# Mutational analysis of an antibody Fv designed against Eh domain-containing protein 1-like

The target was Eh domain-containing protein 1-like from Trifolium: MKTENRSKEETATYQEWFNIADSDGDGRISGNEATKFFALSNLSRSQLKQLWALADNKRQGFLGFSEFVTAMQVLPS

The starting Fv, with heavy (HC) and light (LC) chains each numbered sequentially, was: VH: EVQLVESGGGLVQPGGSLRLSCAASEIDISDYLMRWVRQAPGKGLEWVSDIFYDGGTSYADSVKGRFSISRDNSKNTMYLQMSDLRAEDTAVYYCARLADYNDYGMDVWGQGTTVTVSS VL: DIQMTQSPASLSASVGDRVTISCQASQDIYFFLNWYQHKPGRAPKLLIFDLDDLHTGVPSRFSGSGSGTHFTLTISSLQPEDIATYYCLQTSKAPYTFGGGTKVEIK

Backbone model:
Amino acid sequence: MKTENRSKEETATYQEWFNIADSDGDGRISGNEATKFFALSNLSRSQLKQLWALADNKRQGFLGFSEFVTAMQVLPS
Amino acid sequence: EVQLVESGGGLVQPGGSLRLSCAASEIDISDYLMRWVRQAPGKGLEWVSDIFYDGGTSYADSVKGRFSISRDNSKNTMYLQMSDLRAEDTAVYYCARLADYNDYGMDVWGQGTTVTVSS
Amino acid sequence: DIQMTQSPASLSASVGDRVTISCQASQDIYFFLNWYQHKPGRAPKLLIFDLDDLHTGVPSRFSGSGSGTHFTLTISSLQPEDIATYYCLQTSKAPYTFGGGTKVEIK
């Protein structure tokens, strides 16, 4: 098992991807923004639904940075 | 069974104020996203406002600055404070909870409370 | 804002008929579409969430399909208790917006 101490470089990378996904710059990634971004990873609709449900676990209808990182960490590399 | 009961509707003049209540039973409302949806006479459904798990809020553009959603966890009750009411705010107002983990929709609704804004 | 256009506004069908209701979004909403049933004098009821997932307790004659901007609710065999107005709701981005509704009646 990898020990996950998130490096400064990993955080900067996730921040860059968050900024790209957050296309209107409001600090919240809507469902359509998130799914548009994740669709670049060639996920099926079922996989996208599962990913969204995992990330937006409080059913807020958007992802903040920490929720976005959670989603990125479960994507296949 | 989980129930949501709205109250506080009535007749009010334009520019007036009214507070709606949504009392919940058999759930803690602080564990859910709670929502107001309204239906004007002869019209369809319209989303009005959300209060999130963490107390954050969101509003439809038509009510921003005039309506305020809140909750009192000790009373297990959500509120909608309506100010500067207009004729177009006339509607049946429903409260609803968003399903938490396995469903993603408004799975519990109240029966509605009627607000009439008239001179 | 994302606009939802629902068609038809109303329809009449016989018991046992297959009924299809359409919902069109003004932009891509992916799977973020729910369907609600609303009978006069009653609270609305969730039928389908996330495009095609059936809510617990909803009869299997109801199904959802579609992609992108065009979605359908299908009732495979209309029953008398299905008389209601049906609404789609997009949940992809606030403000969340309903379609205008489709009133379903029995001939």

All structures and effects on binding were computed rather than measured.

## Mutant 1

The mutations were Y to H at HC position 104 and F to Y at LC position 31. Y104 had rested against target R59, and F31 against target R45, L48, K49 and W52. The mutant was predicted to bind more weakly than the starting design, which remained the reference. Y31 hydrogen-bonded to the target's L48 backbone, but H104 left R59 and LC G66 lost its hydrogen bond to R45, losses that may have outweighed the gain.

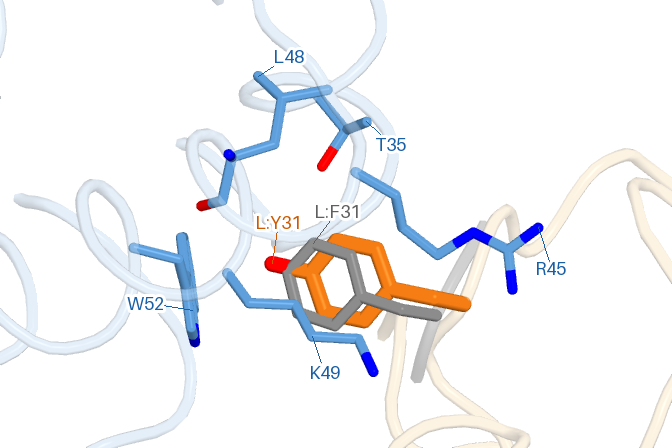
F to Y at LC position 31 (old side chain gray, new orange), with target R45, L48, K49 and W52 (blue). Throughout, dashed lines are the polar contacts of just the one model drawn; a bond that most other predictions lack is treated as absent in the text.

## Mutant 2

Y to R at HC position 104 and L to A at LC position 51 replaced residues touching target R59 and R45, respectively. Predicted binding weakened. R104 probably repelled the similarly charged R59, while the short A51 scarcely reached R45.

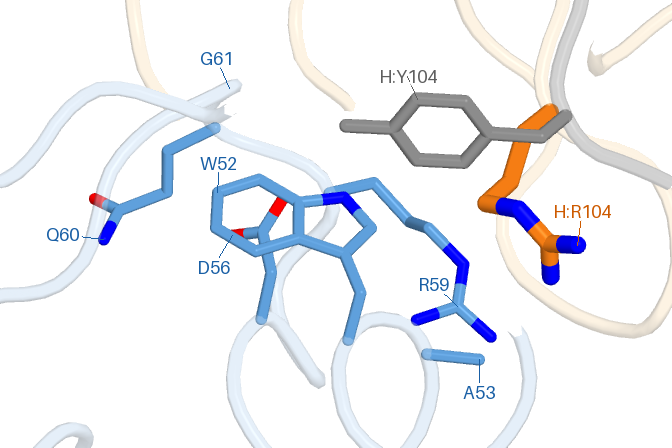
Y to R at HC position 104, with target W52, D56 and R59.

## Mutant 3

D to L at HC position 54 accompanied D to W at LC position 52. D54 had grazed target Q60, whereas D52 had formed salt bridges with target R45 and K49. This mutant was predicted to bind far more weakly. It could not be placed reliably, although losing an acid beside two basic residues was a plausible cause.

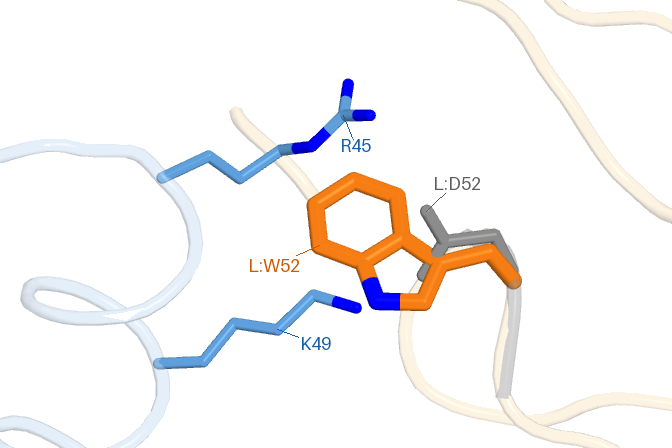
D to W at LC position 52, overlaid on the reference pose with target R45 and K49.

## Mutant 4

L to E was introduced at HC positions 33 and 98, where L33 had contacted target Q60 and L98 had brushed target R59. Weaker binding was predicted. E33 touched both residues and HC Y104 gained contact with target W52, so the contacts did not explain the decline. Partly burying two charges may have been costly.

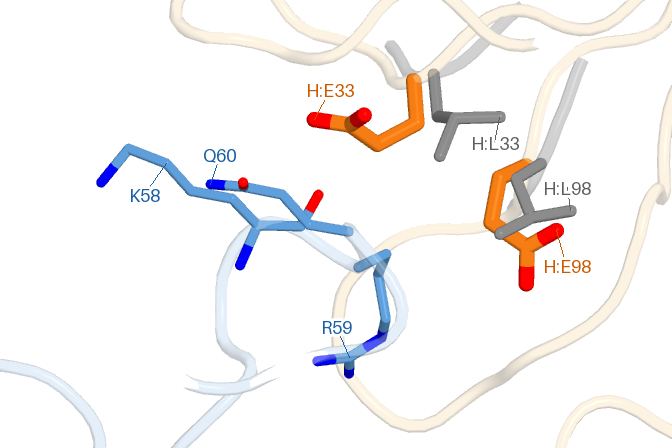
L to E at HC positions 33 and 98, with target K58, R59 and Q60.

## Mutant 5

This mutant combined Y to Q at HC position 101 with S to Q at LC position 92. Backbone hydrogen bonds had linked Y101 to target R59, and S92 to target G31 and N32. Predicted affinity fell sharply. No dependable pose emerged; the longer glutamine at 92 may have obstructed the close approach of the backbones.

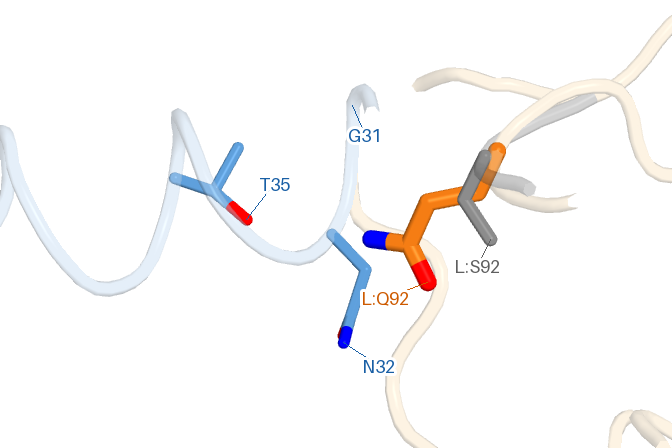
S to Q at LC position 92, with target G31, N32 and T35.

## Mutant 6

The LC received D to T at position 50 and A to R at position 94. D50 had lain against target K49, while A94 had no stable contact. Predicted to bind more tightly, this mutant became the reference. T50 retained a backbone hydrogen bond to K49, and the long R94 donated one to the target's Q60 backbone, possibly supplying the gain.

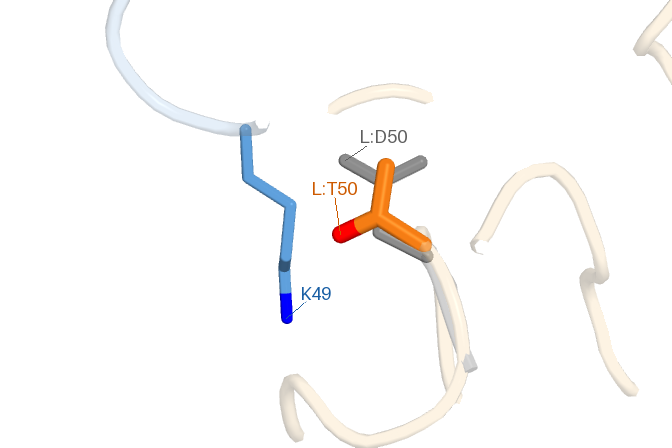
D to T at LC position 50, with target K49.

## Mutant 7

D to L at LC position 28 and Y to K at LC position 96 altered marginal contacts, D28 with target N32 and Y96 with target Q60 and G61. Binding was predicted to be much weaker. L28 still skimmed N32 and K96 made no lasting contact, which explained little. The tyrosine ring may have supported neighbouring loops.

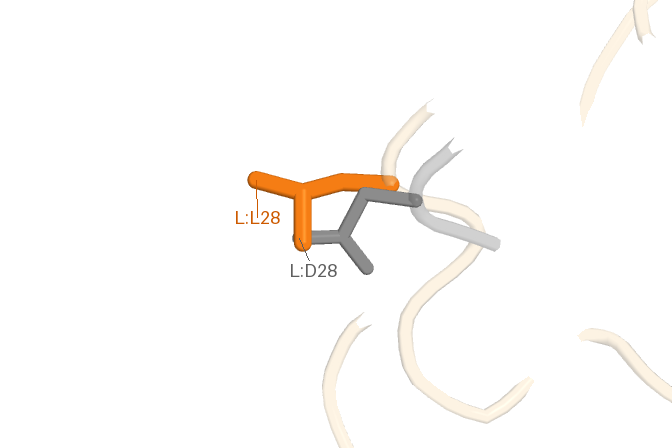
D to L at LC position 28, with no target residue near enough to draw.

## Mutant 8

F to W at HC position 52 was paired with L to E at LC position 51. F52 had touched target F62, and L51 target R45. The pair was predicted to bind more weakly. The tryptophan added contact with target Q60 and E51 formed a salt bridge with R45, but LC F31 and G66 both lost R45, suggesting that the arginine had shifted unfavourably.

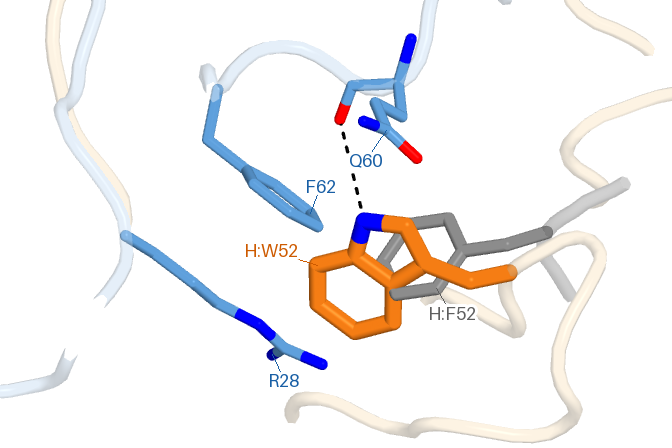
F to W at HC position 52, with target R28, Q60 and F62.

## Mutant 9

Y to I at HC position 53 and F to L at LC position 32 removed two rings, the first against target K58, the second against target G31 and W52. A large loss of affinity was predicted. The pose was uncertain, but leucine may have covered G31 and W52 less well than a flat ring.

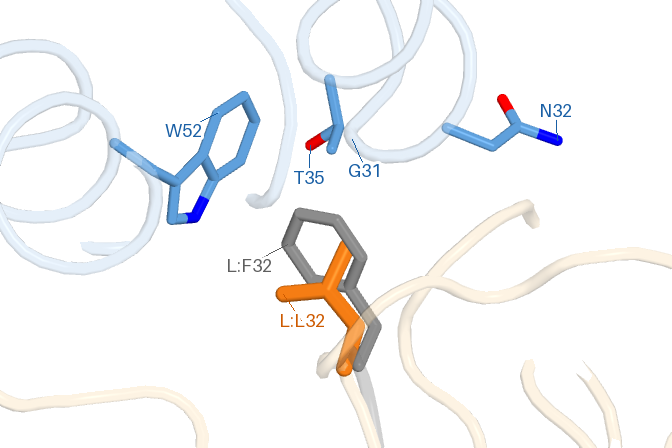
F to L at LC position 32, overlaid on the reference pose with target G31 and W52.

## Mutant 10

The HC mutations were Y to E at position 53 and D to P at position 100. Y53 had leaned on target K58, and D100 had grazed target R59. The mutant was predicted to bind more tightly and became the reference. Both new residues made only faint contact, leaving the cause unclear. Glutamate may have suited the basic surroundings, or proline stiffened CDR-H3.

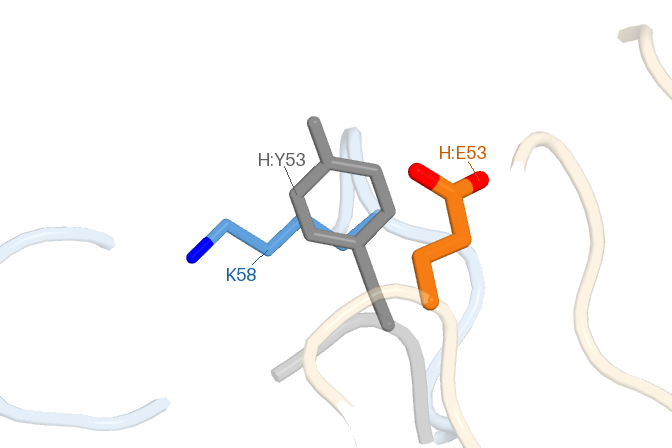
Y to E at HC position 53, with target K58.

## Mutant 11

M to K at HC position 106 came with Y to S at LC position 30. M106 had lacked stable target contacts, whereas Y30 had covered target N32, T35 and K36. Tighter binding was predicted, and both mutations entered the reference. K106 remained unengaged and S30 kept only T35. Elsewhere, HC E53 formed a salt bridge with target K58 and HC F52 reached target R28, so a rearrangement may have helped despite two CDR-H3 residues losing hydrogen bonds.

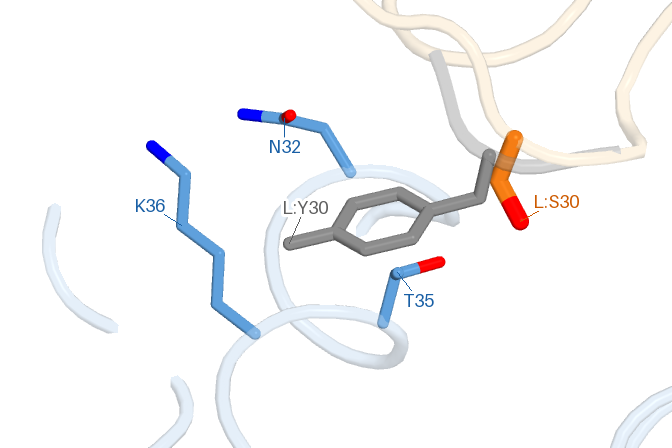
Y to S at LC position 30, with target N32, T35 and K36.

## Mutant 12

The LC acquired F to L at position 31 and D to Q at position 53. F31 had contacted target L48, K49 and W52, and D53 had paired with the charge of K49. Predicted binding was essentially unchanged, and the reference stood. L31 lost W52 and Q53 the salt bridge, perhaps offset by a hydrogen bond from LC S30 to target T35.

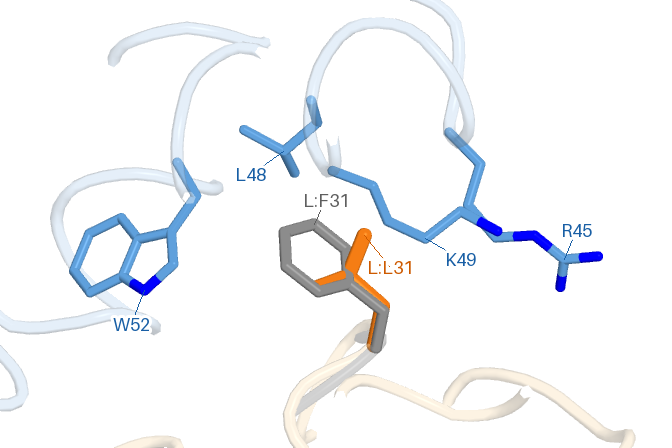
F to L at LC position 31, with target L48, K49 and W52.

## Mutant 13

L to I at HC position 98 and D to E at HC position 107 changed residues that held target R59 by packing and a salt bridge, respectively. With similar affinity predicted, the reference was retained. Both interactions survived, probably because each side chain kept its chemical character.

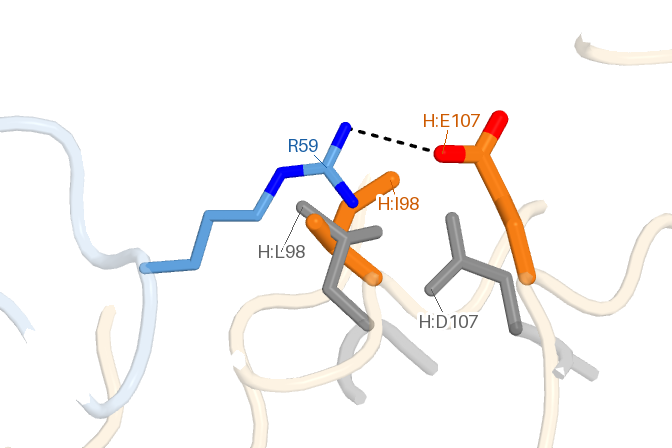
L to I at HC position 98 and D to E at 107, with target R59.

## Mutant 14

L to Q at HC position 33 was combined with G to L at HC position 56. L33 had rested on target Q60, and G56 had just reached target R28. The mutant was predicted to bind more weakly. Neither new residue made substantial contact, and HC D54 lost its salt bridge to R28; either effect could have contributed.

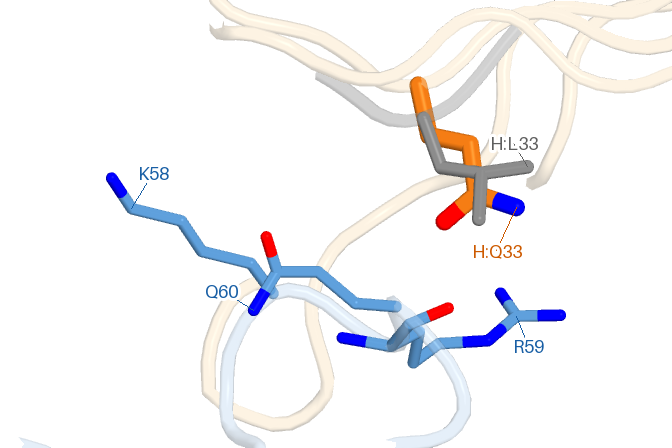
L to Q at HC position 33, with target K58, R59 and Q60.

## Mutant 15

The LC mutations were D to P at position 28 and T to V at position 50. D28 had skimmed target N32, and the T50 backbone had hydrogen-bonded to target K49. Predicted affinity stayed about level, and neither was kept. Both contacts persisted, consistent with a backbone bond needing no side-chain hydroxyl.

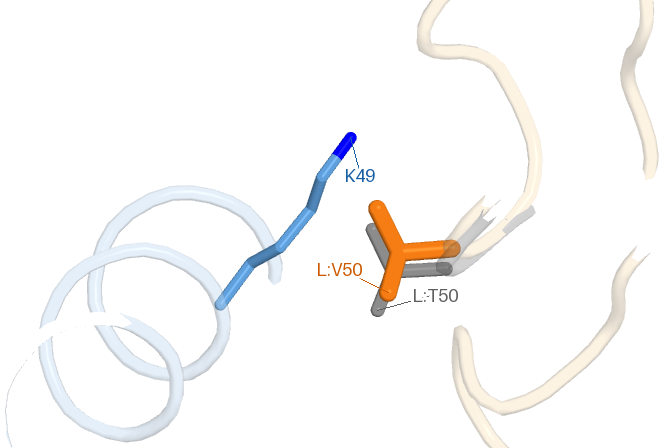
T to V at LC position 50, with target K49.

## What the predictions favoured

Mutant 11, which also carried the mutations of mutants 6 and 10, was the best design and was predicted to bind far more tightly than the start: VH: EVQLVESGGGLVQPGGSLRLSCAASEIDISDYLMRWVRQAPGKGLEWVSDIFEDGGTSYADSVKGRFSISRDNSKNTMYLQMSDLRAEDTAVYYCARLAPYNDYGKDVWGQGTTVTVSS VL: DIQMTQSPASLSASVGDRVTISCQASQDISFFLNWYQHKPGRAPKLLIFTLDDLHTGVPSRFSGSGSGTHFTLTISSLQPEDIATYYCLQTSKRPYTFGGGTKVEIK

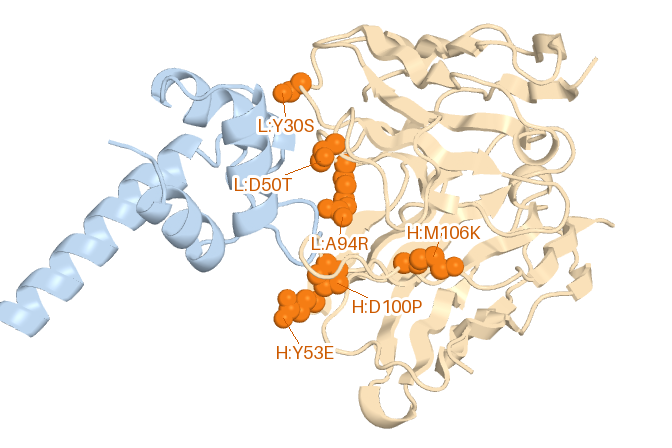
The final complex, with the target pale blue, the binder pale orange and mutated side chains as orange spheres.

The predictions favoured acids facing the target's basic residues: HC E53 at K58, HC D54 at R28, HC D107 at R59 and LC D52 at K49. Hydrophobic and aromatic packing came from LC F32 on target G31 and W52, HC L33 on target Q60, HC F52 on target F62 and HC Y101 on target W52 and R59. Small serines at LC positions 30 and 92 and a long donor at LC position 94 also appeared suitable, while LC positions 31 and 50 and HC position 98 tolerated aliphatic replacements.

Because mutations came in pairs, individual contributions remained inferences. With that caveat, the predictions argued against polar residues at HC position 33, positive charge at HC position 104, disturbing contacts around target R45, and removing the LC D52 acid or the rings of LC F32, LC Y96 and HC Y101.